# Nanobody design against a gammaproteobacterial CRM domain

The target was a CRM domain-containing protein from a Gammaproteobacteria bacterium. The site comprised one face of a helix and the loops and strand ends beside it.

Target sequence: MHLSNADKKRFRTIGHKLNPVVIIAQKGLTENIRKEIERALTKQEVIKIKLITCSREDKKAMTEFICGKFGAQCIQSIGHMILLYRSSQKAEPRSS

Starting nanobody: QVQLQESGGGLVQAGGSLRLSCVASGRISSSAMDVWFRQAPGKERKFVAAIQGNQASYAESVKGRFTISRDNAKNTVHLQMNSLKPEDTAVYYCHSANYPPSPAYWGKGTQVTVSS

The two are predicted to dock like this:
């Protein structure tokens, strides 16, 4: 789903006041961190992650990797912080 | 200390395929992520694909056409590029993204040219 420029601006304003839900550093994207990110995105459409990397290119690569894994979009990247957006939807249980 | 060497670039007609390889000459952290970037003339270097463990992620412009994979026995990362388009023309760089204090590594790049 494409996020409009107006929506991006609105979510960035909300994100400015957020605390990071996790810090990703030398251990990378661990299973515990993965679970915390998924939990946070289930509750909130916008979350902040602190991402400590060696370079701007590393931050970009790690950000793209994280976005792909969680089905999220990076709407801001400043310093060691990224804001992720994912549309909030109630999980539909599988029919059986 | 770790050197990355790309290979497999070249000239190919649109619709064709190429397979890039990147060989690492030393030990890379188990937390590192192998990444392909590309840079077209006059443009910023852009993310193409990344792999960490058995998990891969792709730029939207290449999803469904490119596949990244890793051969741990040969310490090699591959990028299989199918259905190539002229807009895929770029220098492709292999990169090992990492976290402090472990350093990140870059290859020298391999040219891919897709003619129409």
């Amino acid at each position: 789903m494409h996020l409009s420029n107006a929506d991006k601006k609105r979510f960035r304003t909300i994100g400015h006041k957020l605390n990071p839900v996790v810090i990703i550093a030398q251990k990378g994207l661990t299973e515990n961190i993965r679970k915390e990110i998924e939990r946070a995105l289930t509750k909130q459409e916008v979350i902040k992650i602190k991402l400590i990397t060696c370079s701007r290119e590393d931050k970009k690569a790690m950000t793209e990797f994280i976005c792909g894994k969680f089905g999220a979009q990076c709407i801001q990247s400043i310093g060691h912080m990224i804001l992720l957006y994912r549309s909030s939807q109630k999980a539909e249980p599988r029919s059986s | 200390q770790v050197q990355l060497q790309e290979s497999g670039g070249g000239l190919v007609q649109a619709g064709g395929s190429l397979r890039l390889s990147c060989v690492a000459s030393g030990r890379i952290s188990s937390s590192a992520m192998d990444v392909w970037f590309r840079q077209a003339p006059g443009k910023e270097r852009k993310f193409v694909a990344a792999i960490q463990g058995n998990q891969a992620s792709y730029a939207e412009s290449v999803k469904g056409r490119f596949t990244i994979s890793r051969d741990n026995a040969k310490n090699t990362v591959h990028l299989q590029m199918n259905s190539l388009k002229p807009e895929d023309t770029a220098v492709y760089y292999c990169h090992s993204a990492n976290y402090p204090p472990s350093p990140a590594y870059w290859g020298k790049g391999t040219q891919v040219t897709v003619s129409s």

All structures were modelled, and the effect of each swap was inferred by computation rather than measured. Each mutant was made from, and compared with, the best design so far, called the template. Numbering is sequential along each chain, with no antibody scheme applied.

At the start, the nanobody's CDR1, CDR2 and framework covered the target helix from Glu57 to Phe65. Its CDR3 met the helix at Asp58 and reached the target loops around Gln26 and Thr53.

## The helix face and the tip of CDR3

The p.Ser57Gly mutant, if tested, was expected to come out about level with the template. In CDR2, Ser57 had hydrogen-bonded to the backbone of target Glu64 and packed on Phe65, whereas glycine only grazed Phe65. New contacts may have compensated: binder Ser31, Ala50 and Gln52 met target Lys27, Phe65 and Gly28, respectively. The swap was not kept.

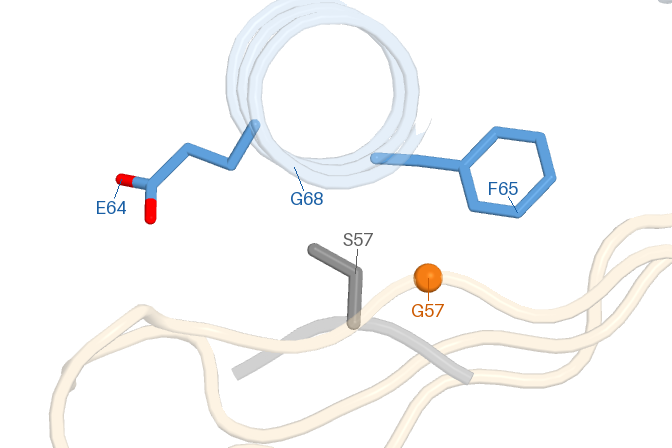
Close-up of p.Ser57Gly with target Glu64, Phe65 and Gly68, showing the old side chain in gray, the new in orange and target residues in blue. Here and below, any dashes link polar atoms that lie close in one sampled model; the text follows the consensus of the predictions, so the two can differ.

The p.Pro100Ile mutant was modelled as a poorer binder. This CDR3 proline had rested against target Ile52, Thr53 and Cys54, and with isoleucine the nanobody could not be placed reliably. Both residues are nonpolar, so the ring's compact shape or its restraint of the backbone may have mattered.

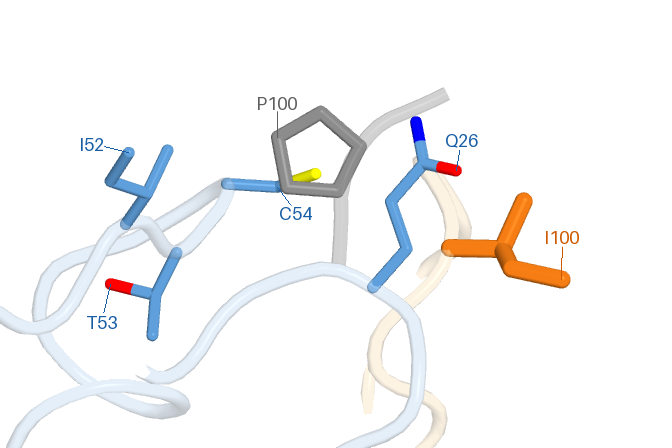
The p.Pro100Ile swap beside target Gln26, Ile52, Thr53 and Cys54.

Against the template, p.Ala50Gln was predicted to bind more weakly. Ala50, in CDR2, had lightly brushed target Phe65, and the mutant had no dependable binding position. A longer, polar side chain probably fitted poorly so close to the helix.

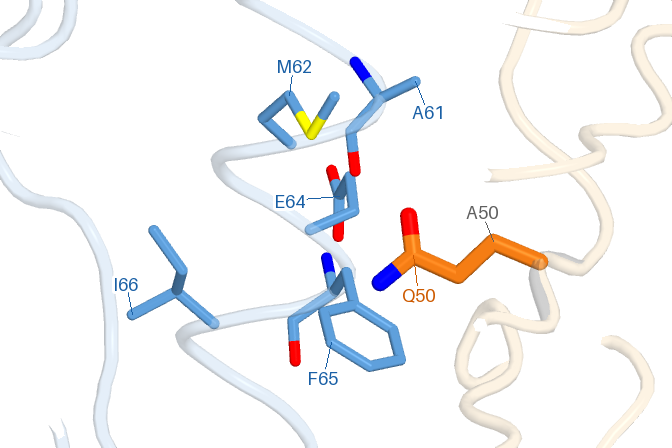
The p.Ala50Gln mutant laid onto the template's pose, with target Ala61, Met62, Glu64, Phe65 and Ile66.

The p.Ser57Lys mutant was expected to fall behind the template. With a long, charged chain replacing the serine that had held target Glu64 and Phe65, no convincing complex emerged. The nearby glutamate evidently did not make a positive charge sufficient here.

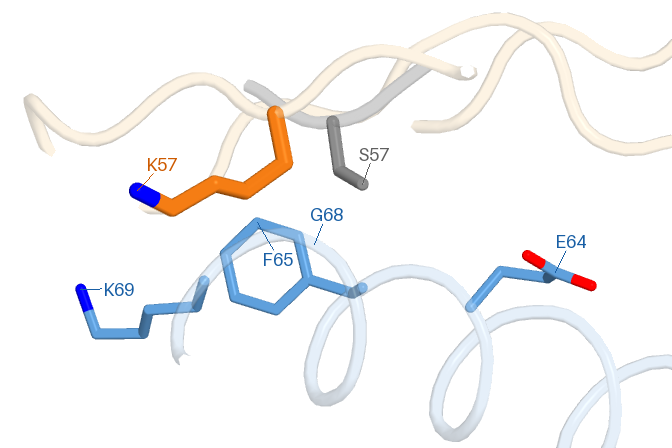
The p.Ser57Lys swap with target Glu64, Phe65, Gly68 and Lys69.

In the model, p.Ser57Tyr behaved as a compromised binder, and its placement was uncertain. Tyrosine retained a hydroxyl, but on a large ring that probably could not reproduce the serine's close approach to the target backbone.

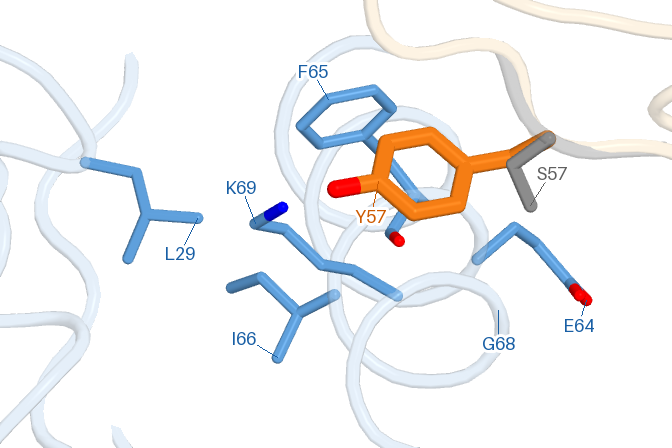
The p.Ser57Tyr mutant laid onto the template's pose, near target Leu29, Glu64, Phe65, Ile66, Gly68 and Lys69.

For p.Pro101Tyr, the prediction was weaker binding than the template's, with no settled pose. Pro101, in CDR3, had made no consistent contact with the target, so lost contacts did not explain the result. The proline may instead have shaped the loop.

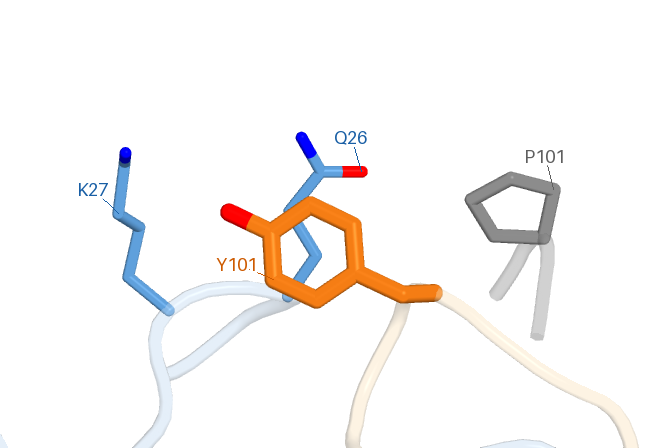
The p.Pro101Tyr mutant laid onto the template's pose, beside target Gln26 and Lys27.

The p.Met33Phe mutant was expected to roughly match the template. In CDR1, Met33 had packed on target Ala61, Met62 and Phe65. Phenylalanine exchanged Ala61 for Leu29, while binder Ser31 gained contact with target Lys27. This nonpolar patch seemed to accept either hydrophobic side chain, and methionine stayed.

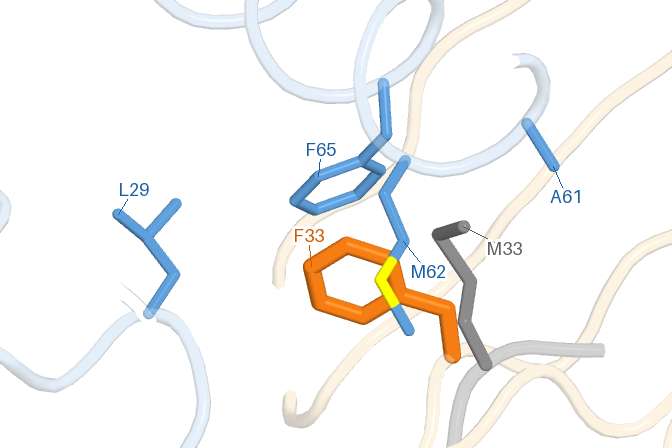
The p.Met33Phe swap among target Leu29, Ala61, Met62 and Phe65.

The p.Pro100Arg mutant was modelled as an inferior binder. No trustworthy arrangement replaced the proline's fit against target Ile52, Thr53 and Cys54. Since arginine and isoleucine had both fared poorly despite their different chemistry, loss of the ring was the likely common cause.

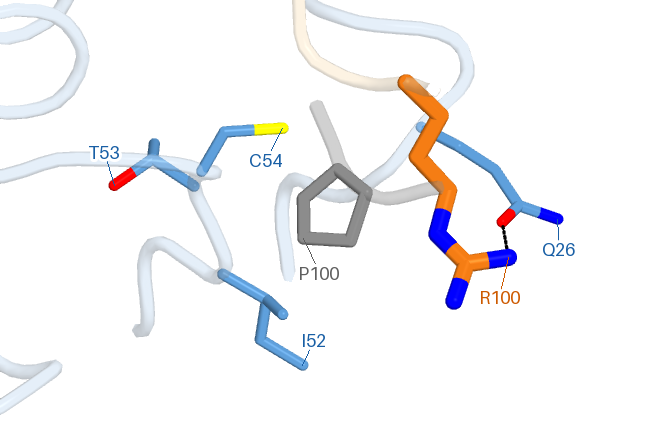
The p.Pro100Arg swap with target Gln26, Ile52, Thr53 and Cys54.

Compared with the template, p.Pro101Leu was predicted to bind less tightly. Like tyrosine, leucine left the docking unresolved, although the proline had no steady target partner. This again suggested a role in holding CDR3 in shape.

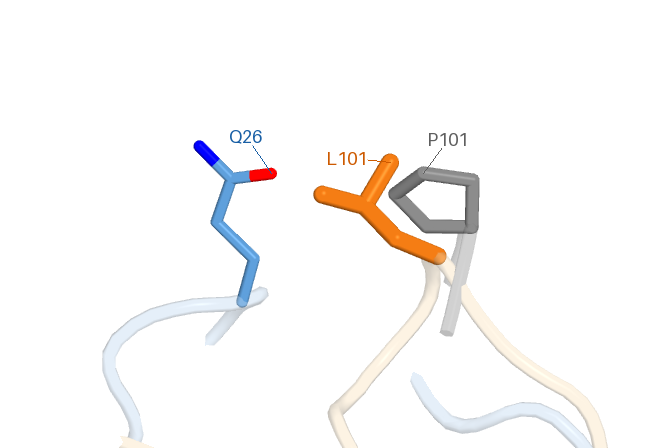
The p.Pro101Leu swap near target Gln26.

The p.Ala97Gly mutant was expected to perform much like the template. Removing this CDR3 methyl group reduced packing on target Asp58 to a faint touch, while binder Gln55 picked up target Lys69. Either the methyl contributed little or the changes offset each other. The starting design remained the template.

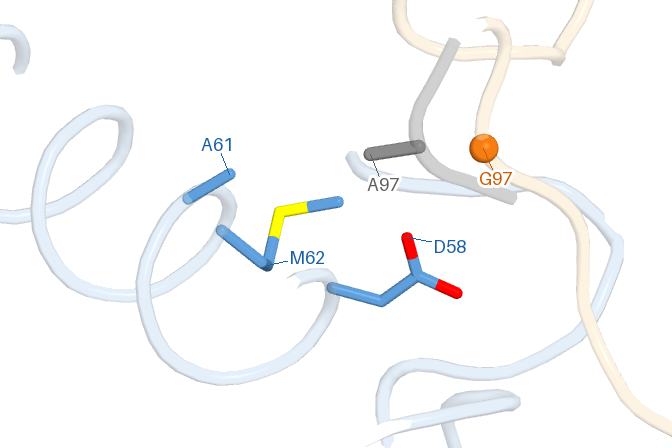
The p.Ala97Gly swap with target Asp58, Ala61 and Met62.

## Around target Asp58 and Thr30

The p.Ala104Ser mutant was modelled as an improved binder and became the template. Late in CDR3, Ala104 had scarcely reached target Asp58, but serine hydrogen-bonded to it, as binder His95 had from the start. A hydroxyl is a good donor for a carboxylate, which plausibly explained the gain. Elsewhere, binder Ala50 settled on target Phe65, Gln55 left that ring, and Ser57 lost its bond to the target's Glu64 backbone.

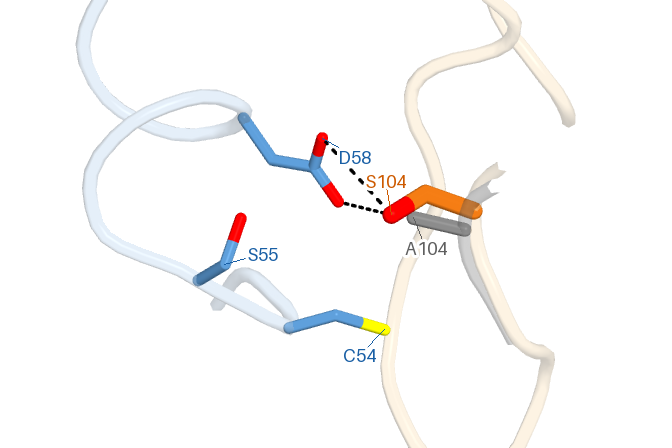
The p.Ala104Ser swap beside target Cys54, Ser55 and Asp58.

Against this template, p.Gly53Tyr was predicted to bind more tightly, and it was carried forward. The CDR2 glycine had made no regular contact. Tyrosine packed on target Lys27, Leu29 and Thr30 and hydrogen-bonded to the Lys27 backbone, apparently using a vacant surface. Binder Gln52 also gained packing on target Phe65, and Gln55 a hydrogen bond to Lys69. In exchange, binder Asn98 lost its backbone-mediated bonds to target Cys54 and Asp58, and Tyr99 slipped off Ile24.

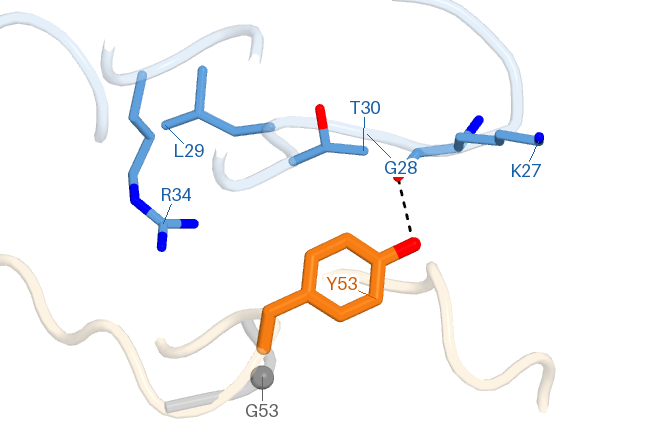
The p.Gly53Tyr swap with target Lys27, Gly28, Leu29, Thr30 and Arg34.

The p.Ser104His mutant was expected to trail the template. Histidine packed against target Asp58 without the serine's hydrogen bond, and binder Tyr99 lost contact with target Gly28. Together with the alanine result, this suggested that the position needed a small, well-aimed donor. Serine stayed.

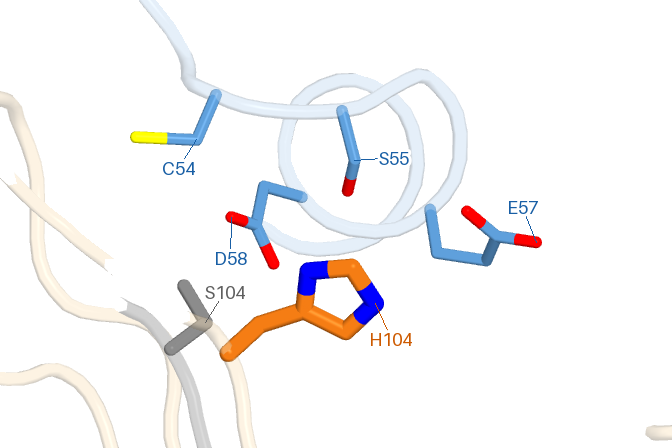
The p.Ser104His swap with target Cys54, Ser55, Glu57 and Asp58.

In the model, p.Tyr53Met behaved as a stronger binder, and it became the template. Methionine kept only the packing on target Thr30, giving up the tyrosine's hold on Lys27 and Leu29. Binder Gln52 also lost a bond to the target's Leu29 backbone, but Tyr99 regained Ile24. The local contacts did not explain the improvement. A flexible side chain may have reached the target loop while letting CDR3 seat better.

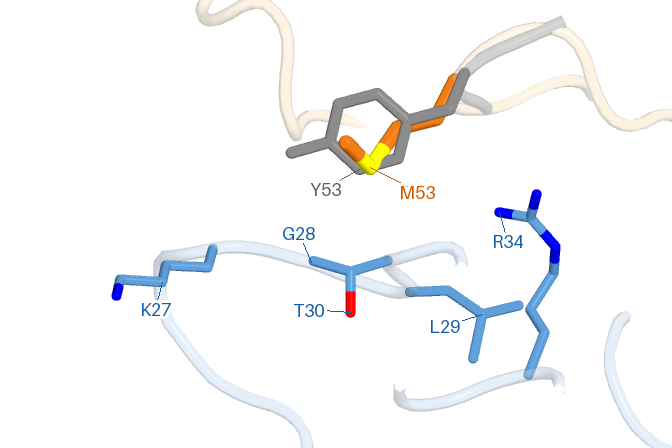
The p.Tyr53Met swap with target Lys27, Gly28, Leu29, Thr30 and Arg34.

## Along the helix from target Ala61 to Lys69

For p.Ala56Thr, the prediction was weaker binding than the template's. Both residues at this CDR2 position only skimmed target Phe65 and Lys69, and the losses lay nearby. Binder Gln52 came off target Leu29, while Gln55 lost its packing on Arg34 and its hydrogen bond to Lys69. The branched threonine may have distorted the loop.

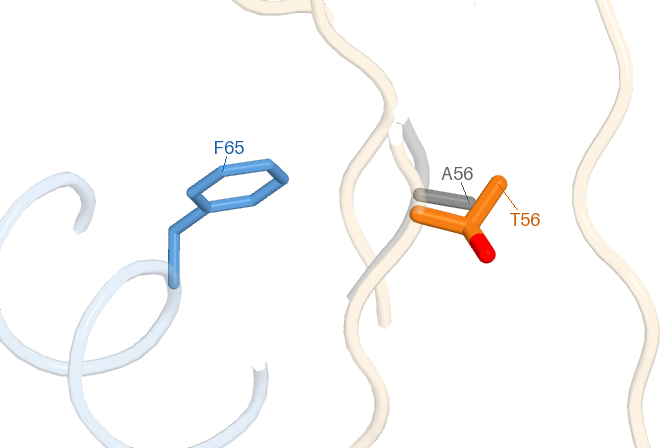
The p.Ala56Thr swap near target Phe65.

The p.Ser57Arg mutant was expected to fall far behind the template. By this stage, Ser57 packed on target Phe65 and hydrogen-bonded to its backbone and to Lys69. Arginine lay against Phe65, Gly68 and Lys69 without those bonds, and binder Phe47 and Gln52 lost target Glu64 and Phe65, respectively. As with lysine and tyrosine, bulk probably prevented a close fit, and repulsion from Lys69 may have added to the cost.

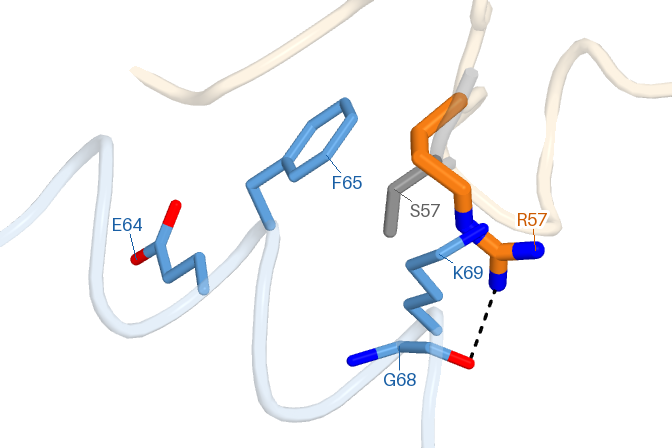
The p.Ser57Arg swap with target Glu64, Phe65, Gly68 and Lys69.

The p.Val35Leu mutant was modelled as a severely compromised binder. Val35, at the end of CDR1, had originally packed on target Ala61 but had no steady contact in this template. Leucine just reached Ala61. Binder Gln52 gained a bond to the target's Leu29 backbone, while Ser57 lost its bond to the Phe65 backbone. The extra bulk may have shifted the nanobody on the helix, though the contacts hardly accounted for so large a drop.

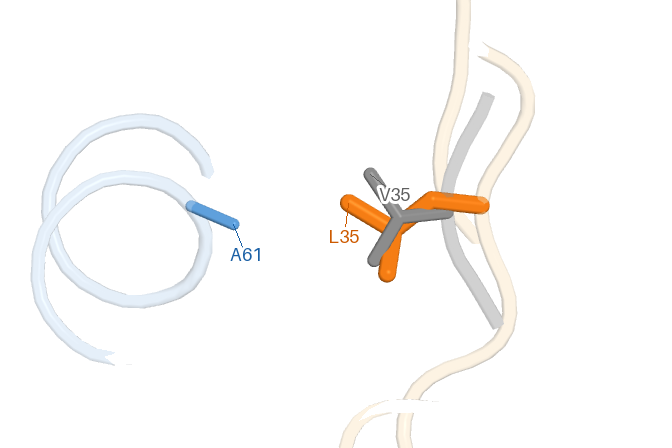
The p.Val35Leu swap beside target Ala61.

Against the current template, p.Ser57Gly was predicted to bind far more weakly. Glycine lost the serine's hydrogen bonds to target Phe65 and Lys69 and made only marginal contact with Phe65, while binder Gln55 left target Arg34. The same swap had been about neutral in the starting design, when the serine bonded to target Glu64. Its hydroxyl had apparently become more important as the interface changed.

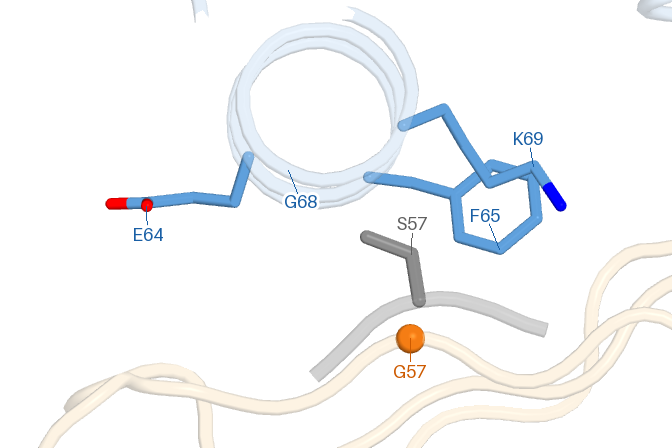
The p.Ser57Gly swap in the later template, with target Glu64, Phe65, Gly68 and Lys69.

## Between the target's Gln26 loop and the helix

The p.Tyr99Leu mutant was expected to come out far below the template. In CDR3, Tyr99 had packed on target Ile24, Ala25, Gln26, Gly28 and Met62, bridging loop and helix. With leucine, no credible binding mode was found. The shorter, branched side chain probably could not span the surface covered by the flat ring.

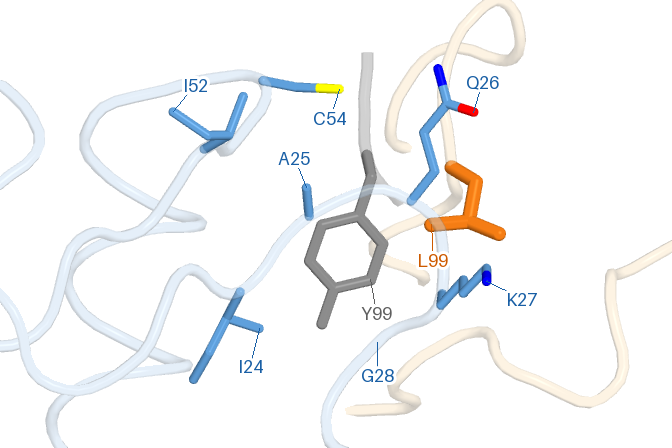
The p.Tyr99Leu mutant laid onto the template's pose, with target Ile24, Ala25, Gln26, Lys27, Gly28, Ile52 and Cys54.

## The whole interface

The best design carried p.Ala104Ser and p.Gly53Met, the latter reached by way of tyrosine. It was predicted to bind far better than the starting nanobody, with moderate confidence in the modelled interface.

Final nanobody: QVQLQESGGGLVQAGGSLRLSCVASGRISSSAMDVWFRQAPGKERKFVAAIQMNQASYAESVKGRFTISRDNAKNTVHLQMNSLKPEDTAVYYCHSANYPPSPSYWGKGTQVTVSS

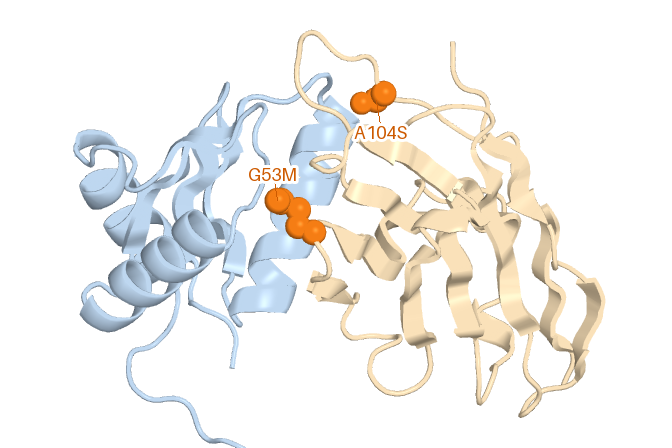
The final complex, with the target in pale blue, the nanobody in pale orange and side chains that differ from the start as orange spheres.

On the target helix, the predictions favored nonpolar cover for Ala61, Met62 and Phe65, supplied largely by binder Met33, Phe47 and Ala50, with phenylalanine also tolerated at 33. They favored hydrogen-bonding side chains on either side: binder His95 and a small serine at 104 for target Asp58, and binder Gln55 and Ser57 for the Phe65 backbone and Lys69 region. For the target loops, they favored the aromatic Tyr99 against Ile24 to Gly28 and Pro100 against Ile52 to Cys54. A side chain at binder position 53 that reached target Thr30 was also preferred, methionine more than tyrosine.

The predictions disfavored the larger residues tried at binder positions 35, 50, 56 and 57, histidine at 104, leucine at 99, and replacement of either CDR3 proline. They also argued against removing the Ser57 hydroxyl once it engaged target Phe65 and Lys69.